Interviewer: The target is small ribosomal subunit protein bS20 from Desulfurobacteriaceae: MPNTKSAKKRLRQNIKRRERNRYYVRRMKTEAKKVLQAVEEKNLELAKEQLRTAMKWIERAAARGAIHKNEAARRQSRISKAVAQLEKELAGENQ

The starting antibody Fv is: VH: QVQLQQSGPEDVKPGASVKISCKASGYDFTKDPGYMNWVKQSPGKGLEWLAHINNKGYTAYNPSLKSRATLTVDKSSSTVYLELRSLTSEDSSVYYCARNSGKTRPLAMEYWGQGTTVTVSS VL: DIVMTQTPSSLPVSLGDQASISCRSSQSLRSLLFRYRLEWYLQKPGQSPKLLIYKASNRFSGVPDRFSGSGSGTDFTLKISRVEAEDLGIYYCFQSLKSPYTFGAGTKLELK

Predicted starting complex, target first:
Amino acid sequence: MPNTKSAKKRLRQNIKRRERNRYYVRRMKTEAKKVLQAVEEKNLELAKEQLRTAMKWIERAAARGAIHKNEAARRQSRISKAVAQLEKELAGENQ
Amino acid sequence: QVQLQQSGPEDVKPGASVKISCKASGYDFTKDPGYMNWVKQSPGKGLEWLAHINNKGYTAYNPSLKSRATLTVDKSSSTVYLELRSLTSEDSSVYYCARNSGKTRPLAMEYWGQGTTVTVSS
Amino acid sequence: DIVMTQTPSSLPVSLGDQASISCRSSQSLRSLLFRYRLEWYLQKPGQSPKLLIYKASNRFSGVPDRFSGSGSGTDFTLKISRVEAEDLGIYYCFQSLKSPYTFGAGTKLELK
Repeated sequence: MPNTKSAKKRLRQNIKRRERNRYYVRRMKTEAKKVLQAVEEKNLELAKEQLRTAMKWIERAAARGAIHKNEAARRQSRISKAVAQLEKELAGENQ
Repeated sequence: QVQLQQSGPEDVKPGASVKISCKASGYDFTKDPGYMNWVKQSPGKGLEWLAHINNKGYTAYNPSLKSRATLTVDKSSSTVYLELRSLTSEDSSVYYCARNSGKTRPLAMEYWGQGTTVTVSS
Repeated sequence: DIVMTQTPSSLPVSLGDQASISCRSSQSLRSLLFRYRLEWYLQKPGQSPKLLIYKASNRFSGVPDRFSGSGSGTDFTLKISRVEAEDLGIYYCFQSLKSPYTFGAGTKLELK
């Protein structure tokens, strides 16, 4: 027979971890969306500021095990590339 | 209420320059991150987007202007200027300013000026 | 440059008719947020253009519900379910995705 006390403890820990992971995933997605919104508004200053915030939340999600590090790298690359492309555009390619 | 008031009609000769103004009221252009756009309409023809500028001085210009245009902003009067140089008869048109607001951002043009007629005649 | 092809160039109608105006772009108008950067404007005689539809399908404030926008990718439609006299004028589609931003050539909605 499995140890029901040990099984109950593992279940409670899994529920808490799932709730924490969901919070970090939601928060990183929210902050990453704000970066893309600022890029679409062509607001470079806000996009750069929000990029720093979104990077931190993606790193936190990865550090807490809410997402794999490879996912974190892909998400960070996407938003970083979007801001870099905006900065290149505003530097006068269409002046 | 947001209003865009443009300067009056201009009659000029080929080769001259013109500077058209667009004064914003009902909001502060210098604090709003949106863009002021300029749109050209030739007689009996459609609309052509020319250029835009935001409160940080970021600009984009339609290549059709062939570098003959400059946008500037006077923050103290909430006014954007379009300067067009080396005018030809093809520049005879109505010129509109137009801006976005927060609800339709980033670039939908919600507010329009009344238009400024520029006539280039020899 | 993104080319906007608008059809028809002229659309004669009777009041109360349904009207449908097509706009096709040379490239997808899908943004990073998976929205379409396509607007519709109406210019009545002697007036400045006015915004009707943004992001392909959102009616701007004060625009009657007889106006609807639809479409995706490169193909977009403006529909007027029951044309009224105040709807007459020239309709333009506009892409706001990539500079230089570009208008369609216009569709004149007129009484037959």

Designer: Every structure and binding outcome here is a prediction from modelled complexes, not a measurement.

Interviewer: Numbering each chain sequentially, does the mutant with heavy Y61H, light S31K and light L97I hold the target more tightly?

Designer: Seemingly not; its predicted grip loosens greatly, and no reliable pose emerges. Light S31, in CDR-L1, hydrogen-bonds to target E40, while heavy Y61 only grazes target Q95 and light L97 has no steady contact. Lysine might suit glutamate's charge yet be too long here, though the mutations can't be separated. The start remains the incumbent.

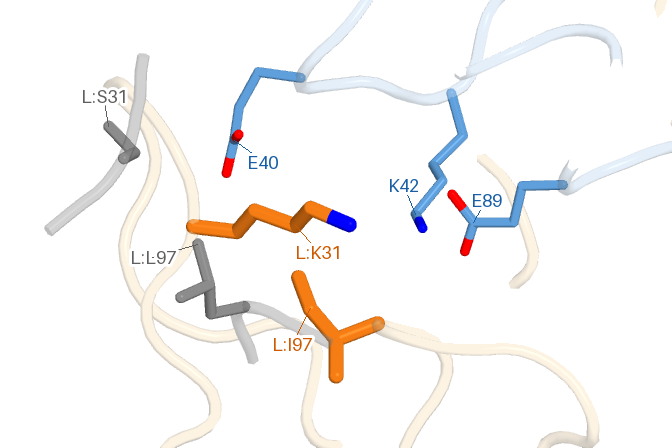
Light S31K and L97I with target E40, K42 and E89; old side chains are gray, new ones orange and target residues blue. In every panel, a dashed line is a polar contact in that particular model; only those that persist from model to model count as bonds in the text.

Interviewer: Categorise light S31D, L32N and L33Q: affinity-enhancing, reducing or neutral?

Designer: Strongly affinity-reducing, by prediction, with no trustworthy pose. In the incumbent, both leucines rest against target L36, and their backbones hydrogen-bond to target E40. Polar replacements probably weaken that hydrophobic patch, while aspartate could repel E40.

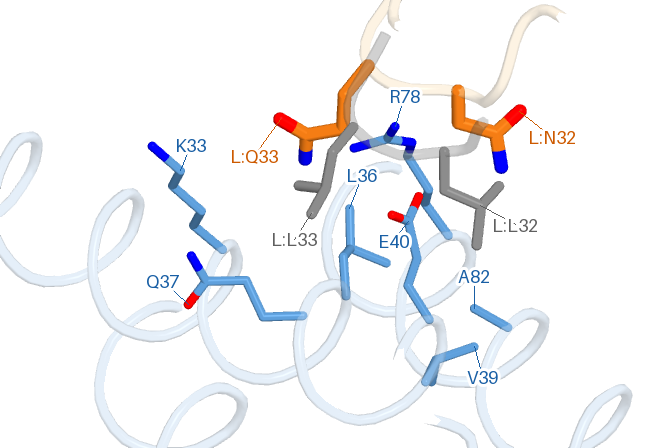
Light L33Q and L32N overlaid on the incumbent's pose, with target L36, Q37, E40 and R78.

Interviewer: Is the light R35N mutant a stronger binder?

Designer: Yes, it is predicted to be stronger and becomes the incumbent. This CDR-L1 arginine has no steady contact, and asparagine merely brushes target E40, while light L32 loses its backbone bond to E40. The contacts don't explain the gain.

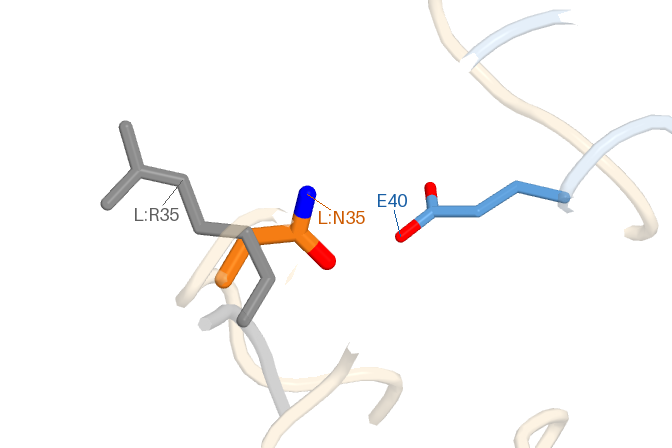
Light R35N with target E40.

Interviewer: With heavy P33H, A60E and R105K plus light R37L, would it hold on more firmly?

Designer: Yes, more firmly in the model, and all four carry forward. In CDR-H1, proline only skims target N43; histidine packs against it and hydrogen-bonds to target E41. Heavy 60, in CDR-H2, moves from target E93 to L90, though its new charge lies near target E89. Heavy 105 makes no steady contact either way.

Light 37 trades its salt bridge with target E40 for packing, and light N35 now hydrogen-bonds to E40. Heavy Y58 also gains target L44, while heavy K103 loses its packing against E41. The new contacts plausibly outweigh the losses, but no single mutation can take the credit.

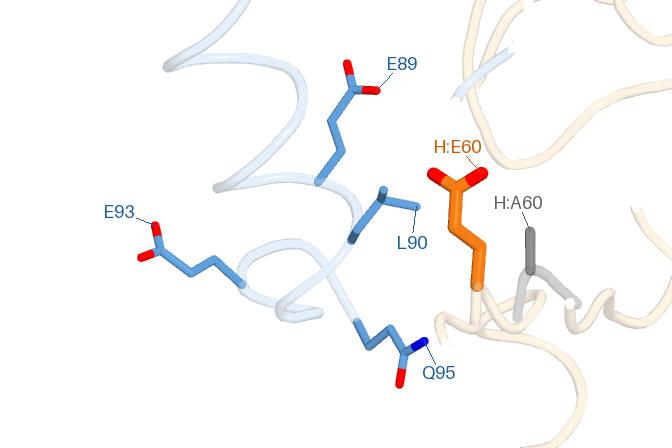
Heavy A60E with target E89, L90, E93 and Q95.

Interviewer: Does it bind better with heavy T30V?

Designer: No, predicted binding is about the same. Neither side chain at this CDR-H1 position steadily touches the target, so the hydroxyl seems dispensable. The incumbent stays.

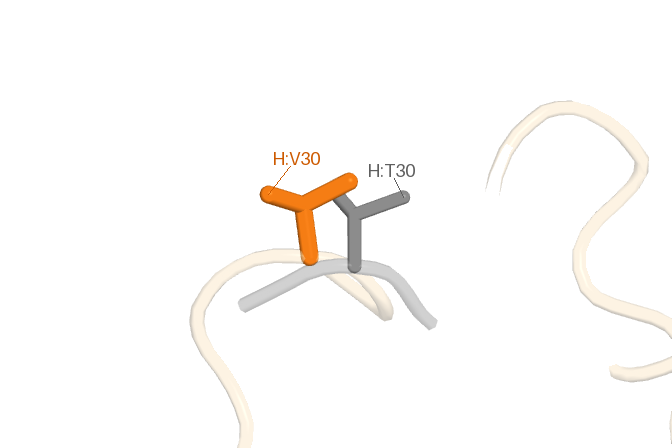
Heavy T30V, with no target residue close enough to draw.

Interviewer: Do heavy M36I, G57D and G102P weaken the interaction?

Designer: Yes, the modelled interaction weakens, so they are dropped. Heavy 36 and 57 have no steady contact before or after, and heavy 102, in CDR-H3, grazes target E41 either way. Light S31 stops packing against target E40. An indirect effect on loop shape is possible, but the contacts say little.

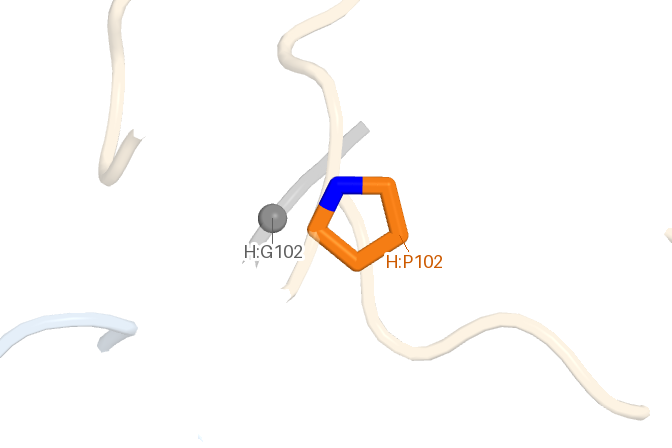
Heavy G102P, with no target residue near enough to show.

Interviewer: Does the mutant with heavy Y58D, heavy G102Q and light L33K grip more tightly?

Designer: Seemingly not; the predicted grip is far looser, with no dependable pose. Heavy Y58, in CDR-H2, covers target L44 and L90 and hydrogen-bonds to target E45. Aspartate removes the ring and could repel E45. Light L33 lies along target K33, L36, Q37 and E40, where lysine may be a poor substitute for a compact hydrophobe. Heavy G102 has little contact to lose.

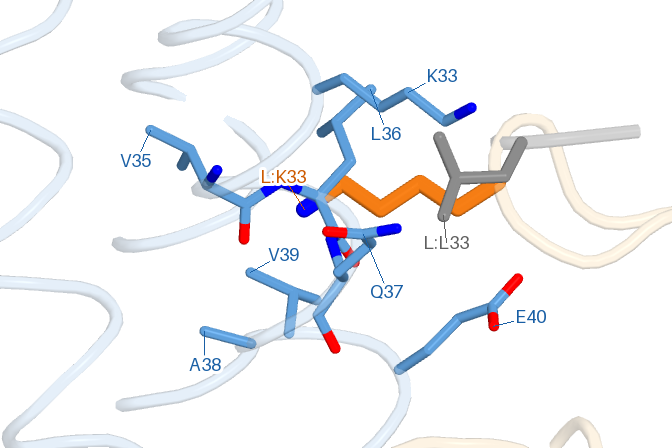
Light L33K overlaid on the incumbent's pose, with target K33, L36, Q37 and E40.

Interviewer: How would you categorise heavy Y35F with light S31T and L33F?

Designer: As sharply affinity-reducing in the prediction; the pose becomes uncertain. Heavy Y35, in CDR-H1, packs against target K42 and hydrogen-bonds to its backbone, and phenylalanine lacks the hydroxyl for that bond. Both light mutations add bulk beside target E40, so even conservative changes may be costly together.

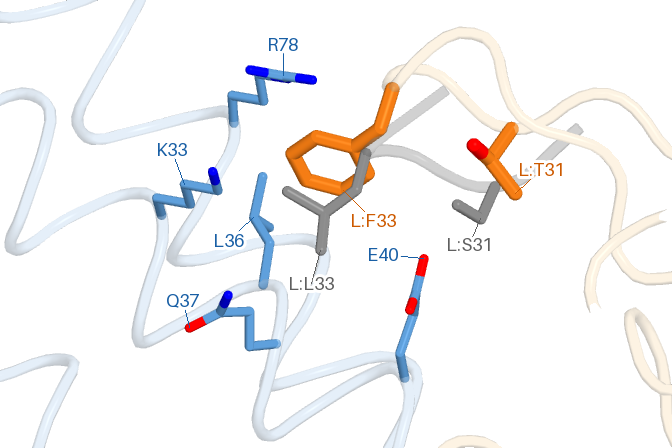
Light L33F and S31T overlaid on the incumbent's pose, with target L36, Q37, E40 and R78.

Interviewer: Is the mutant with heavy Y35L, heavy P106F and light L97Y a stronger binder?

Designer: No, it is expected to be much weaker, and its placement is unresolved. Leucine can't supply the tyrosine's bond to target K42. Heavy P106 sits against target E40 and light L97, in CDR-L3, brushes K42, so aromatic rings there might crowd the interface.

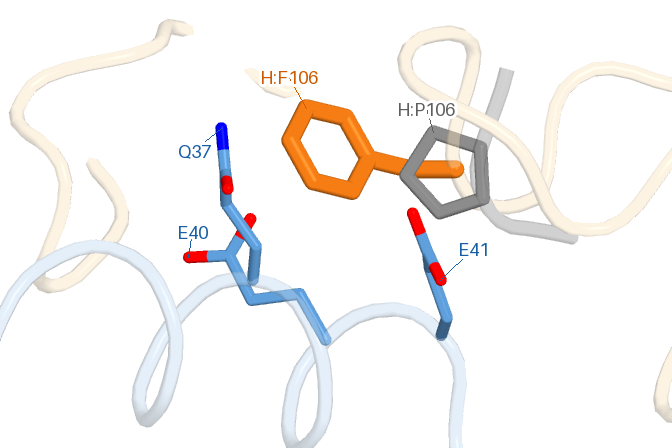
Heavy P106F with target Q37, E40 and E41.

Interviewer: Would heavy Y35A, E60Y and Y61W give a firmer hold?

Designer: No, a far less firm one is predicted, and the pose shifts. Alanine loses target K42. Heavy Y60 takes up a bond to the K42 backbone and keeps target L90, while heavy W61 just reaches target E93 and N94. Heavy H33 loses target E41 and N43, and heavy Y58 loses target L44. The fresh contacts apparently don't replace the original arrangement.

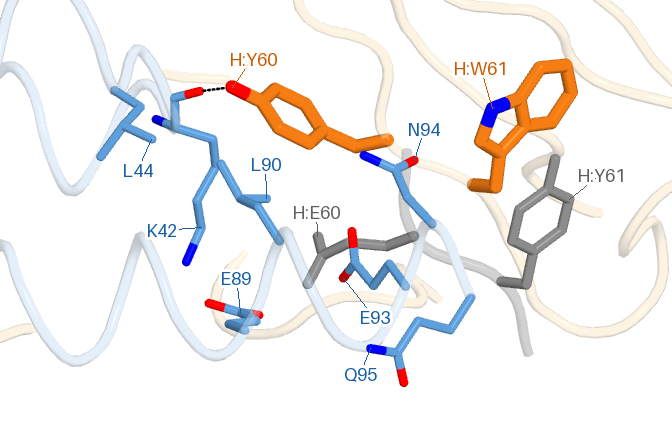
Heavy E60Y and Y61W with target K42, L90, E93 and N94.

Interviewer: Does it bind better with heavy E60L, heavy K103Q and light S31F?

Designer: No, much worse by prediction, with no convincing pose. Leucine removes the like charge near target E89, and heavy K103 only skims target E41. My suspicion falls on phenylalanine, which replaces light S31's hydrogen bond to target E40 with bulk, but it isn't tested alone.

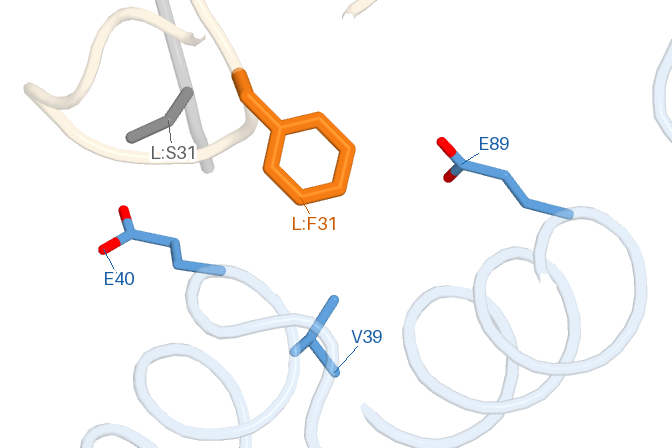
Light S31F with target V39, E40 and E89.

Interviewer: Do heavy Y35F, heavy Y61I and light N35V weaken the interaction?

Designer: Yes, the prediction is weaker. Heavy F35 still packs against target K42 but loses the backbone bond, and light V35 can't keep asparagine's bond to target E40. Heavy H33's bond to target E41 also goes, while heavy I61 adds only a glancing touch on target N94. Those lost hydrogen bonds are the likely cost.

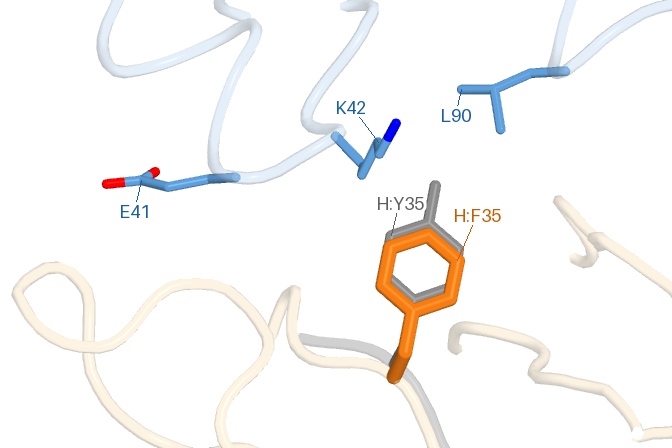
Heavy Y35F with target E41, K42 and L90.

Interviewer: Does the heavy T59F mutant hold on more tightly?

Designer: Seemingly not; its modelled grip stays similar. Either residue at this CDR-H2 position only grazes target E89 and L90. Heavy K56 and Y58 gain packing on target E45, and heavy K103 on target E41, without evident benefit. The incumbent stands.

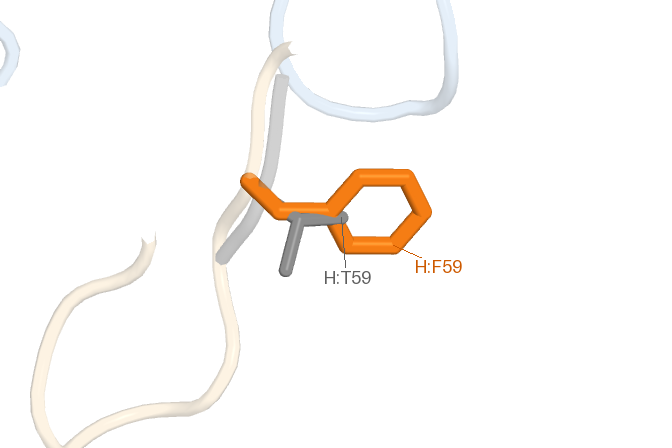
Heavy T59F, with no target residue within drawing range.

Interviewer: Which category fits heavy Y58H and Y61F with light L33F and L37R?

Designer: Affinity-reducing, and the predicted drop is large. Heavy H58 keeps target L44 and L90 but loses the bond to E45. Light F33 loses target Q37, and the restored arginine hardly reaches target E40, forming no salt bridge. Light L32's backbone bond to target R78 disappears too. Heavy F61 gains target N94 and Q95, which seems poor compensation.

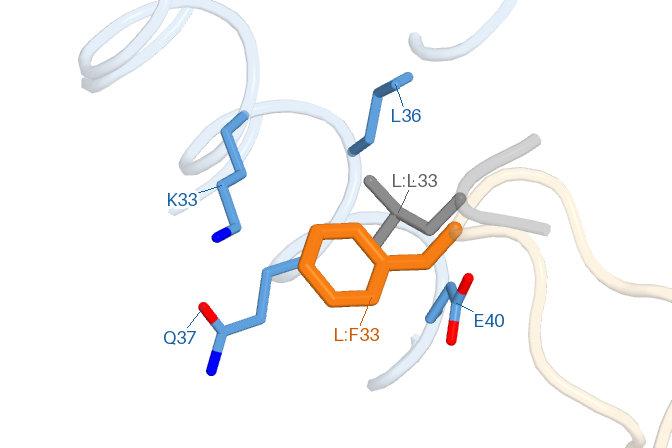
Light L33F with target K33, L36, Q37 and E40.

Interviewer: Is the mutant with heavy Y58W, E60R and Y61Q plus light S31H a stronger binder?

Designer: No, it is computed to be far weaker, without a credible pose. Arginine might complement target E89, and heavy Y61 has no steady contact to lose. But tryptophan alters the ring against target L44 and L90, and histidine enlarges the serine bonded to target E40. Either could spoil the fit.

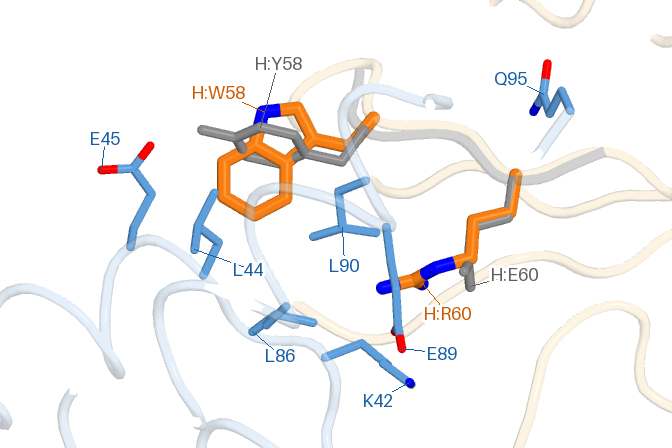
Heavy Y58W and E60R overlaid on the incumbent's pose, with target L44, E45, E89 and L90.

Interviewer: Would heavy N100T, G102P and P106S make the hold firmer?

Designer: Yes, firmer in the prediction, making this the incumbent. These CDR-H3 positions themselves touch little: 100 has no steady contact before or after, 102 leaves target E41, and 106 exchanges packing on target E40 for a light touch on E41.

Elsewhere, heavy K105's backbone bonds to target Q37, light K55 forms a salt bridge with E40, and heavy Y58 packs against target E45, though light S31 loses its packing on E40. The loop may settle differently and help its neighbours engage. G102P also appears in a losing mutant, so the credit belongs to the combination.

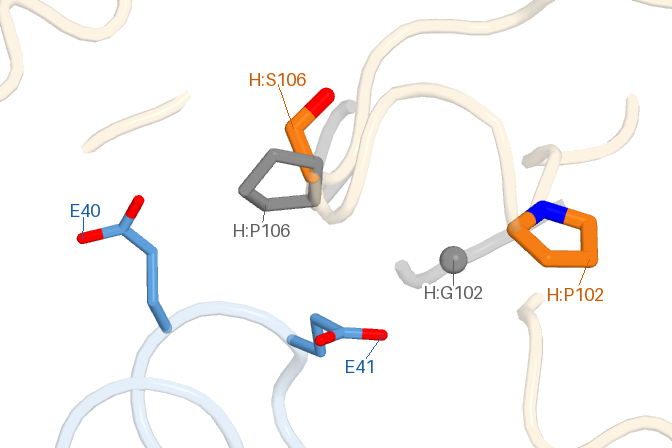
Heavy P106S and G102P with target E40 and E41.

Interviewer: Does it bind better with heavy Y58R and light L33R, L37P and Y101F?

Designer: No, predicted binding is much worse, and no clear pose survives. Arginines replace heavy Y58 against target L44 and L90 and light L33 against target L36, probably sacrificing hydrophobic fit despite the nearby glutamates. Proline may distort CDR-L1 where light L37 meets target E40. Light Y101 only brushes target K42.

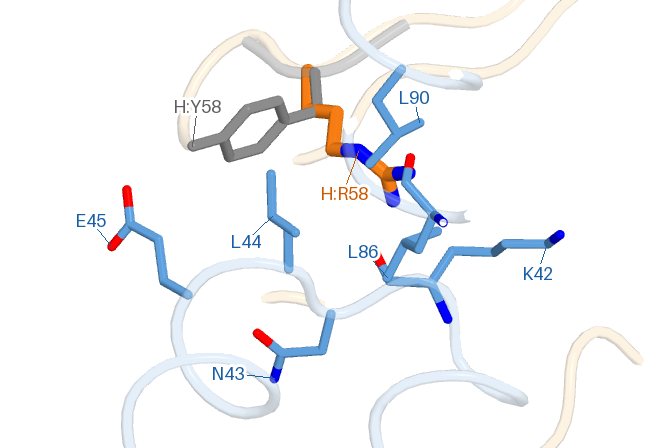
Heavy Y58R overlaid on the incumbent's pose, with target L44, E45 and L90.

Interviewer: Which design is best overall?

Designer: The one carrying heavy P33H, A60E, N100T, G102P, R105K and P106S with light R35N and R37L. It is predicted to bind far better than the start, with a confidently modelled interface: VH: QVQLQQSGPEDVKPGASVKISCKASGYDFTKDHGYMNWVKQSPGKGLEWLAHINNKGYTEYNPSLKSRATLTVDKSSSTVYLELRSLTSEDSSVYYCARTSPKTKSLAMEYWGQGTTVTVSS VL: DIVMTQTPSSLPVSLGDQASISCRSSQSLRSLLFNYLLEWYLQKPGQSPKLLIYKASNRFSGVPDRFSGSGSGTDFTLKISRVEAEDLGIYYCFQSLKSPYTFGAGTKLELK

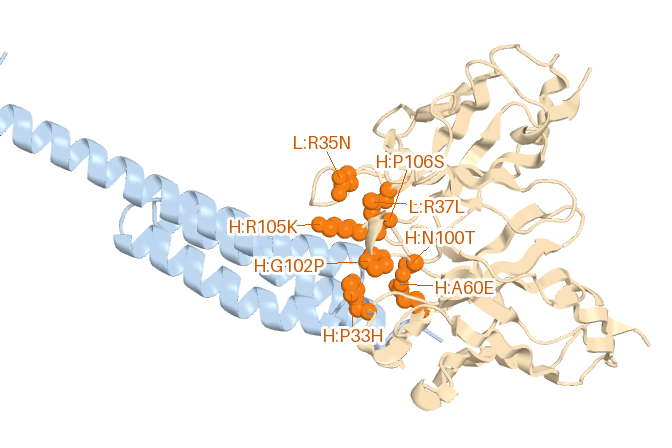
The final complex, with the target pale blue, the binder pale orange and side chains that differ from the start as orange spheres.

Interviewer: What does this target want from a binder?

Designer: The predictions favor surrounding target E40 with hydrogen bonds from light S31 and N35, packing from light L37 and a salt bridge from light K55. Beside these, they favor leucines at light 32 and 33 against target L36. Target K42 suits a tyrosine at heavy 35, whose ring packs while its hydroxyl reaches the backbone, with heavy L107 alongside and heavy H33 on target N43. Another tyrosine, heavy Y58, covers target L44, E45 and L90.

They disfavor replacing either tyrosine, enlarging light S31, or making light L33 polar, charged or aromatic, although these changes always come with other mutations. Adding positive charge simply because glutamates are near shows no predicted benefit, and neither do the peripheral swaps at heavy 30 and 59.